# Mutating a nanobody against RecX

A tryptophan stands out in the largely helical site considered here on the regulatory protein RecX, amid arginines, aliphatic side chains and tyrosines. The structures and binding effects that follow are computed, not measured.

Target sequence: MTESTSRRPAYARLLDRAVRILAVRDHSEQELRRKLAAPIMGKNGPEEIDATAEDYERVIAWCHEHGYLDDSRFVARFIASRSRKGYGPARIRQELNQKGISREATEKAMRECDIDWCALARDQATRKYGEPLPTVFSEKVKIQRFLLYRGYLMEDIQEIWRNFAD

Starting nanobody: QVQLVESGGGLVQPGGSLRLSCAASGSISSLAIIGWYRQAPGEQRESVASMLPSDITNYADSVKGRFTISRDNAKNTVALQMNSLKPEDTAVYYCHAIRMYRGDRWPYWGQGTQVTVSS

Predicted structure:
């Protein structure tokens, strides 16, 4: 062999990149695939990615084998984290869809989570508007719009005024 | 918790060699990445060499062919053999590792060891 190559195989470079991405935070499989396919900015602009489809699949399989990818874990943690930040189920479903999580997987995780969305909606409302919550119609509409923006469902929002010992 | 301690730095003439060693207080076989970074005065810290659990290695272009990363899982050490050293290799060299487990991440840094290449 008379030629020397200074470059590692595309698989090895792709795997190194994948592990570095995952070292920052957990990802869904589709999030990782998108990041790996994105051009890398070199000195002369975006660099060509010379990995084959087989290389991507090998990297993804390796990440699953080592427990570095797990969409079910990702979804469960994402729901818990976003709910703690005051976001409701409609917003979370949309965000999970954008991350490549199927509707079936999302609904399974939603059924399995032990989150009282009405109670969280009430908590968000009382944090912003005080306790007891206003009952004047114009104030109720304002609160409902705020909670809809946060991604709560009207069926849960309507129940935040229910007579309930807190 | 993993603690990383570097050793082997020092003063060397151009063309010389040094071997850096990083001792870990925990098992390195469970780390997702382990390797070396360096920082010259006034510069950003840059990756020099790294190793994955599958023994896949990565090197900065500026050190390829001159530096070799290796590890000893039984001794919980990772080493950087630095040959054909140049003045531009002068920097503080840091051992760096990341543990990943069940979706959690822990980055670790050593204190650094000075490498100086000058006549």
């Amino acid at each position: 062999m008379t030629e020397s190559t200074s470059r590692r195989p595309a698989y090895a470079r792709l795997l190194d990149r994948a592990v570095r991405i995952l070292a920052v935070r957990d990802h869904s499989e589709q999030e990782l695939r998108r990041k790996l396919a994105a051009p890398i900015m070199g000195k002369n602009g975006p660099e060509e990615i010379d990995a084959t489809a087989e290389d991507y699949e090998r990297v993804i399989a390796w990440c699953h084998e080592h427990g570095y990818l797990d969409d079910s874990r990702f979804v469960a943690r994402f729901i818990a984290s976003r709910s703690r930040k005051g976001y409701g189920p409609a917003r979370i479903r949309q965000e999970l869809n954008q991350k490549g999580i199927s509707r079936e997987a999302t609904e399974k995780a939603m059924r399995e989570c032990d989150i009282d969305w009405c109670a969280l909606a009430r908590d968000q409302a009382t944090r912003k508007y005080g306790e007891p919550l206003p009952t004047v119609f114009s104030e109720k509409v304002k609160i409902q719009r705020f909670l809809l923006y946060r991604g709560y469902l009207m069926e849960d929002i309507q129940e935040i005024w229910r007579n309930f010992a807190d | 918790q993993v603690q990383l301690v570097e050793s082997g730095g020092g003063l060397v003439q151009p063309g010389g060699s040094l071997r850096l060693s990083c001792a870990a207080s925990g098992s390195i076989s469970s780390l997702a990445i382990i390797g070396w970074y360096r920082q010259a005065p006034g510069e950003q810290r840059e990756s020099v060499a790294s190793m994955l659990p599958s023994d896949i290695t990565n090197y900065a272009d500026s050190v390829k062919g001159r530096f070799t990363i290796s590890r000893d899982n039984a001794k919980n050490t990772v080493a950087l053999q630095m040959n054909s050293l140049k003045p531009e290799d002068t920097a503080v060299y840091y051992c760096h590792a990341i543990r990943m487990y069940r979706g959690d991440r822990w980055p670790y840094w050593g204190q650094g060891t000075q490498v100086t290449v000058s006549s």

Numbering runs sequentially along each chain, not by an antibody scheme. Every step mutates the template, meaning the best nanobody so far, which is initially the starting design.

## Step 1: Arg105Tyr

Is Arg105Tyr predicted to improve on the template?

Result: No, it is a large step backward. In CDR3, Arg105 lies against the target's Ala23, Val24 and Arg25, where a helix gives way to a loop. The variant has no reliable pose, perhaps because a broad, rigid ring fits poorly there.

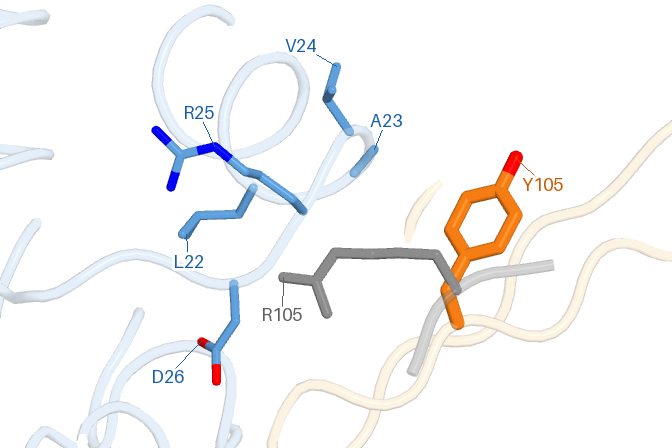
Arg105Tyr beside target Ala23, Val24 and Arg25, with the old side chain gray, the new one orange and target residues blue. These views use one predicted model apiece and draw its polar contacts as dashes; only those that persist from model to model count as bonds in the text.

## Step 2: Ile33Asn

For predicted binding, is Ile33Asn an upgrade or a downgrade?

Result: A large downgrade. Ile33, in CDR1, rests on the target's Val19 and Arg20. With asparagine, no convincing complex emerges. A polar amide probably makes a poor partner for valine and the hydrocarbon stem of arginine.

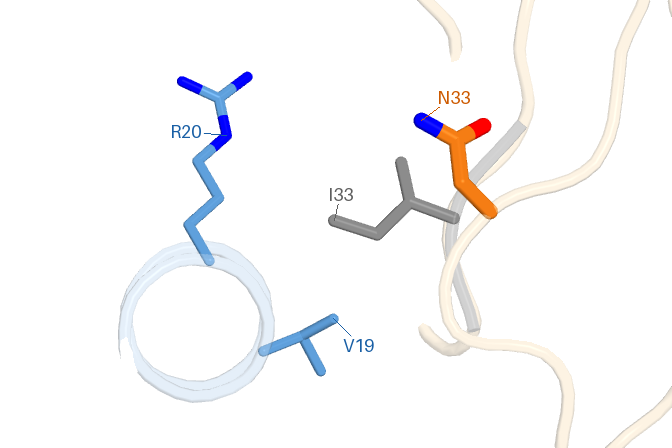
Ile33Asn with target Val19 and Arg20.

## Step 3: Met100Glu

Claim: Met100Glu and the template are predicted to bind about equally. True or false?

Result: False; the variant is expected to bind far worse. Met100, in CDR3, nestles against the target's Leu22, Ala23 and Tyr68. The variant's placement is uncertain, plausibly because burying a carboxylate in this hydrophobic patch is costly.

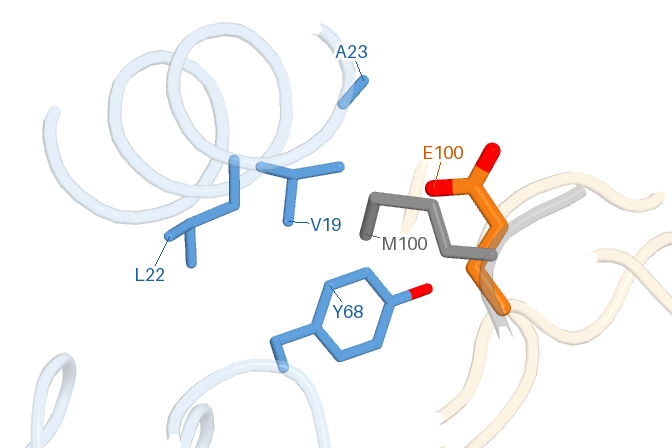
Met100Glu with target Leu22, Ala23 and Tyr68.

## Step 4: Arg105Lys

Does Arg105Lys improve predicted binding?

Result: No, it is a large setback. Lysine keeps the positive charge, yet arginine's packing on target Ala23, Val24 and Arg25 gives way to an uncertain pose. Charge alone is apparently not what this spot needs.

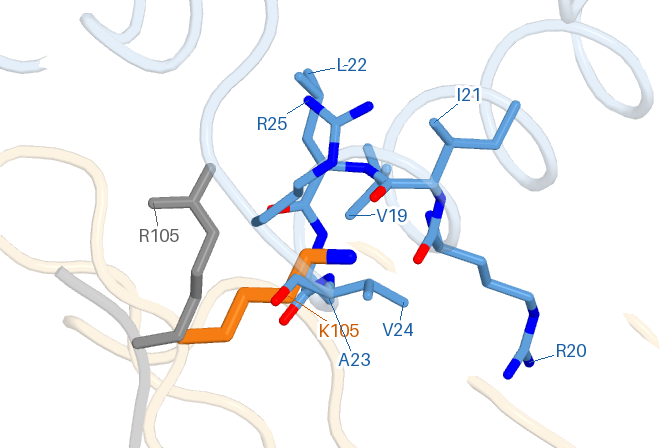
Arg105Lys, laid onto the template's pose, near target Ala23, Val24 and Arg25.

## Step 5: Ala32Ile and Ile33Val

Is Ala32Ile with Ile33Val a predicted upgrade or downgrade?

Result: A large downgrade, with no dependable pose. In CDR1, Ala32 contacts the target's Tyr68, while Ile33 covers Val19 and Arg20. Extra bulk may crowd the tyrosine, or valine may fall short of the helix, but the effects cannot be separated.

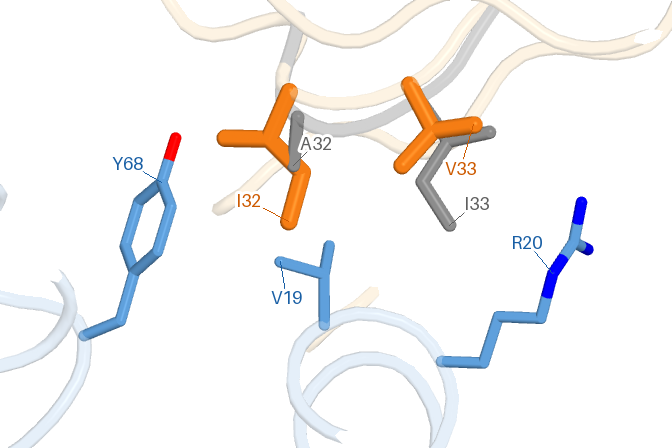
Ala32Ile and Ile33Val, laid onto the template's pose, with target Val19, Arg20 and Tyr68.

## Step 6: Leu52Arg and Asp104Gly

Claim: Leu52Arg with Asp104Gly leaves predicted binding about the same. True or false?

Result: False; the variant fares far worse and lacks a settled pose. Leu52, in CDR2, sits on the target's Leu15, Asp16 and Val19, and Asp104, in CDR3, forms a salt bridge with its Arg77. Arginine brings charge to a mostly hydrophobic contact, and glycine cannot make the bridge. Either could be responsible.

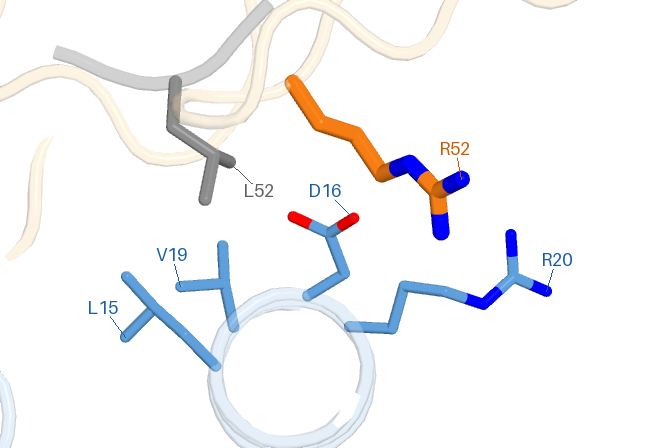
Leu52Arg with target Leu15, Asp16, Val19 and Arg20.

## Step 7: Ile56Thr

Is Ile56Thr expected to be an improvement?

Result: No, it falls far behind. Ile56, in CDR2, leans on the target's Ala12 and Leu15. Threonine is also branched but is smaller and more polar, so lost hydrophobic contact may explain why the variant finds no clear pose.

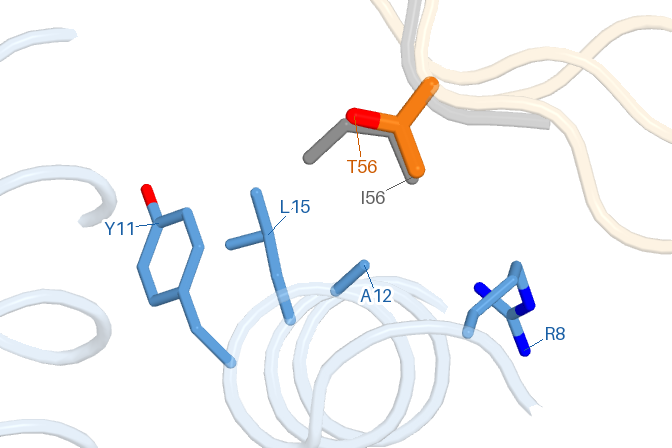
Ile56Thr, laid onto the template's pose, near target Ala12 and Leu15.

## Step 8: Pro53Val and Gly103Asp

In modelled binding, is Pro53Val with Gly103Asp an upgrade or a downgrade?

Result: A downgrade, and the pose is unreliable. Pro53, in CDR2, lies against the target's Trp62, while Gly103, in CDR3, hydrogen-bonds through its backbone to Arg77. Proline restricts a backbone and glycine frees it, so either mutation might reshape its loop.

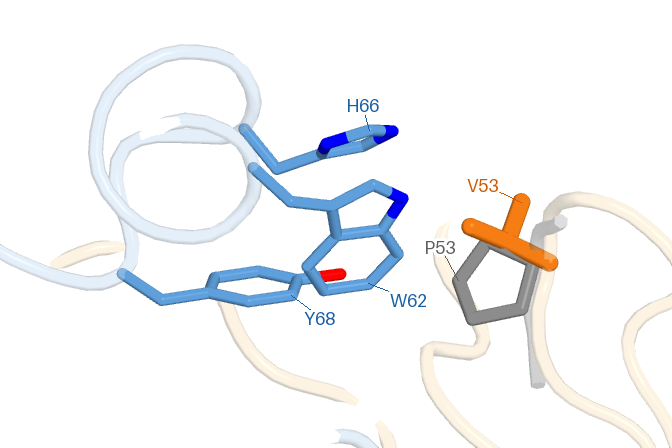
Pro53Val with target Trp62, His66 and Tyr68.

## Step 9: Ser54Asp

Claim: Ser54Asp and the template have about equal predicted affinity. True or false?

Result: False; the variant is predicted to bind far better and becomes the template. Ser54, in CDR2, only grazes the target's Leu15 and Trp62. Aspartate hydrogen-bonds to Trp62, whose ring NH is a natural donor for a carboxylate. Neighbouring Pro53 also gains contact with target His66, suggesting a better-seated loop.

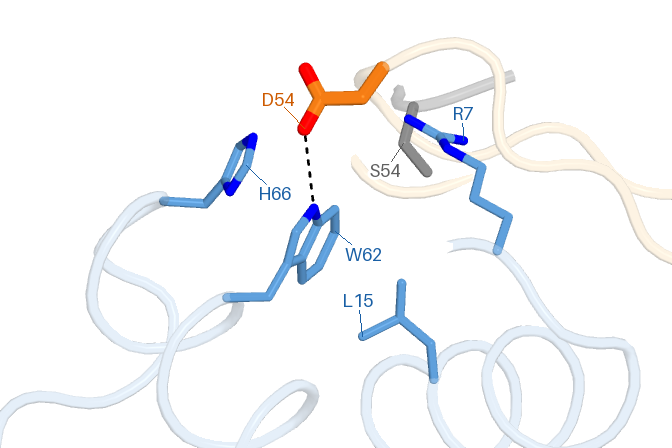
Ser54Asp with target Leu15, Trp62 and His66.

## Step 10: Asp104Glu

Is Asp104Glu predicted to improve on the new template?

Result: No, they are roughly equal, and Asp104 stays. Both acids form the salt bridge with target Arg77, whose flexible side chain presumably accommodates either length.

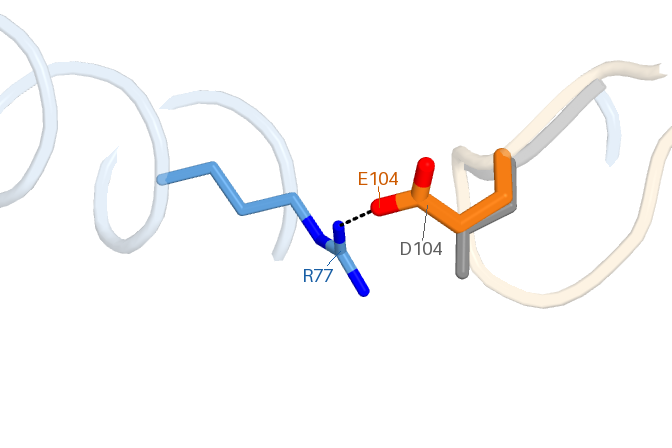
Asp104Glu with target Arg77.

## Step 11: Ser50Gly

For expected binding, is Ser50Gly an upgrade or a downgrade?

Result: A downgrade. Ser50, in CDR2, hydrogen-bonds to target Asp16 in this template, whereas its partner in the starting design is Arg20. Glycine makes no lasting contact, so the missing hydroxyl is the likely cost.

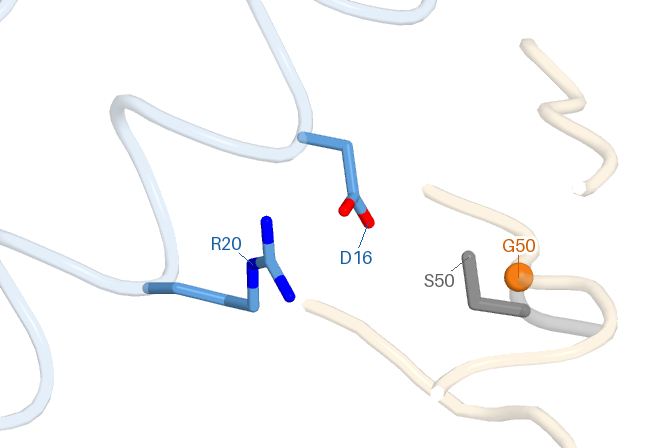
Ser50Gly with target Asp16 and Arg20.

## Step 12: Leu31Gln

Claim: Leu31Gln makes little difference to predicted binding. True or false?

Result: False; the variant is far worse, with no trustworthy pose. Leu31 merely brushes the target's Tyr68, so contacts do not explain the loss. Its hydrophobic side chain may help hold CDR1 in shape.

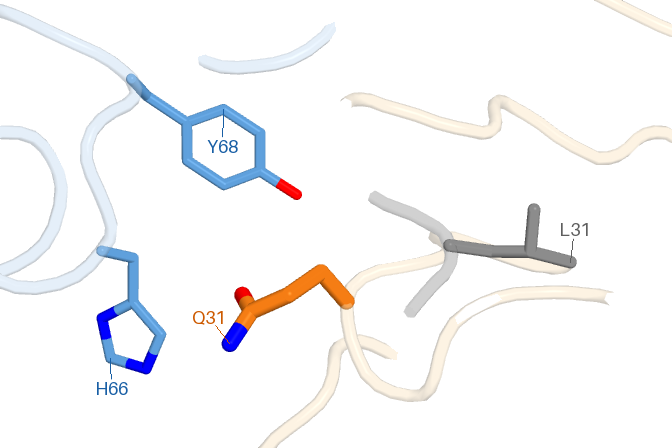
Leu31Gln with target His66 and Tyr68.

## Step 13: Arg105Ile

Does the prediction make Arg105Ile an improvement?

Result: Yes, and it becomes the template. Here Arg105 hydrogen-bonds to the backbone of target Leu22 and Ala23 and lies along Ala23, Val24 and Arg25. Isoleucine keeps only the packing on Ala23 and Arg25. A compact, uncharged group may fit more easily beside the target's arginine. Tyrosine and lysine offer no such combination, though they were tried on an earlier template.

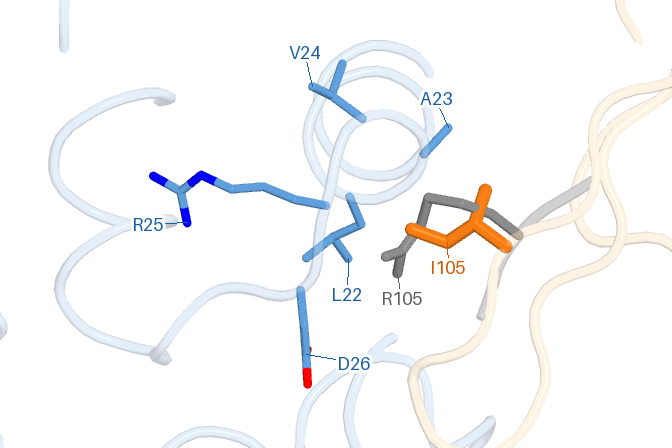
Arg105Ile with target Leu22, Ala23, Val24 and Arg25.

## Step 14: Leu31Ile

Is Leu31Ile an upgrade or a downgrade in predicted binding?

Result: Neither; it is a sideways move, and Leu31 stays. Both residues scarcely reach target Tyr68, and a new contact between nanobody Leu52 and target Trp62 brings no clear gain. Set beside glutamine, this suggests that hydrophobicity matters more here than exact shape.

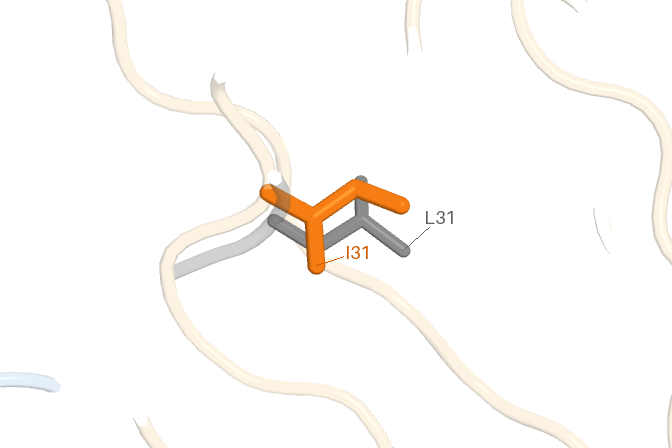
Leu31Ile, with no target residue close enough to draw.

## Step 15: Ile33Leu and Pro107His

Claim: Ile33Leu with Pro107His is expected to bind about as well as the template. True or false?

Result: False; predicted binding improves, and both mutations are kept. Leu33 preserves isoleucine's size and its packing on target Val19 and Arg20. In CDR3, Pro107 has no stable contact, whereas histidine hydrogen-bonds to the backbone of target Ala23. That bond may contribute, but neither mutation is tested alone.

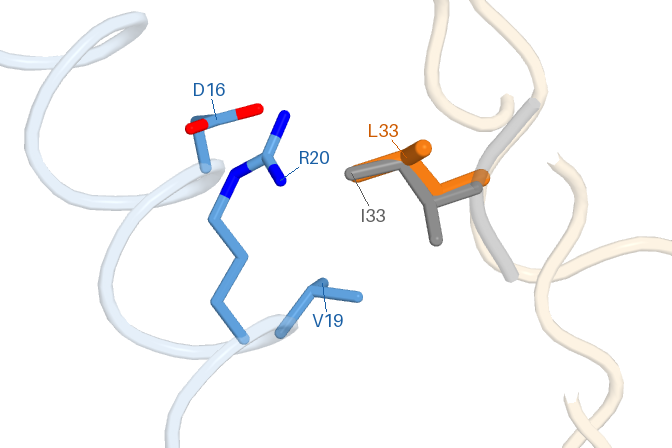
Ile33Leu with target Asp16, Val19 and Arg20.

## The design with Ile33Leu, Ser54Asp, Arg105Ile and Pro107His

This is the best design overall, with a confidently modelled interface and far better predicted binding than the start.

Final nanobody: QVQLVESGGGLVQPGGSLRLSCAASGSISSLALIGWYRQAPGEQRESVASMLPDDITNYADSVKGRFTISRDNAKNTVALQMNSLKPEDTAVYYCHAIRMYRGDIWHYWGQGTQVTVSS

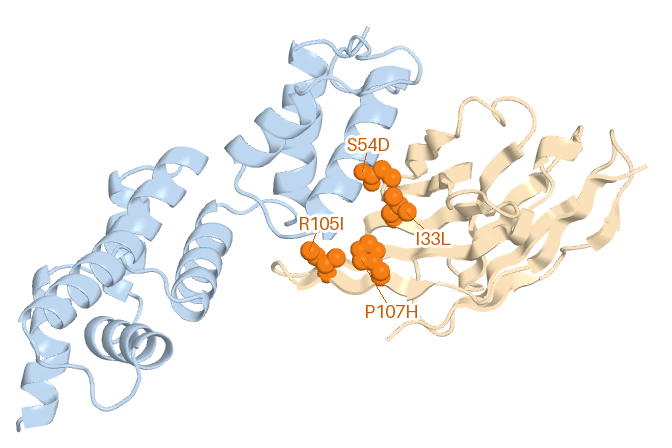
The final complex, with the target pale blue, the nanobody pale orange and side chains that differ from the start as orange spheres.

## What RecX wants from a binder

The predictions favor hydrophobic cover along the target helix from Ala12 to Ala23, supplied by the nanobody's Ile56, Leu52, Leu33, Ile98 and Met100. They also favor a compact aliphatic side chain at nanobody position 105, against target Ala23 and Arg25, and leucine or isoleucine at position 31.

The favored polar groups have specific partners. Nanobody Asp54, the largest single gain, meets target Trp62, Ser50 meets Asp16, and either acid at position 104 meets Arg77. In the final model, the nanobody's framework residues Tyr37 and Ser47 also hydrogen-bond to target Arg20, and its His107 to the Ala23 backbone, though their individual worth is untested.

The predictions argue against polar or charged replacements at nanobody positions 31, 33, 56 and 100, tyrosine or lysine at 105, and loss of the hydroxyl at 50. Its Ala32, Leu52, Pro53 and Gly103 change only in losing pairs, so keeping them is prudent, although their separate roles remain uncertain.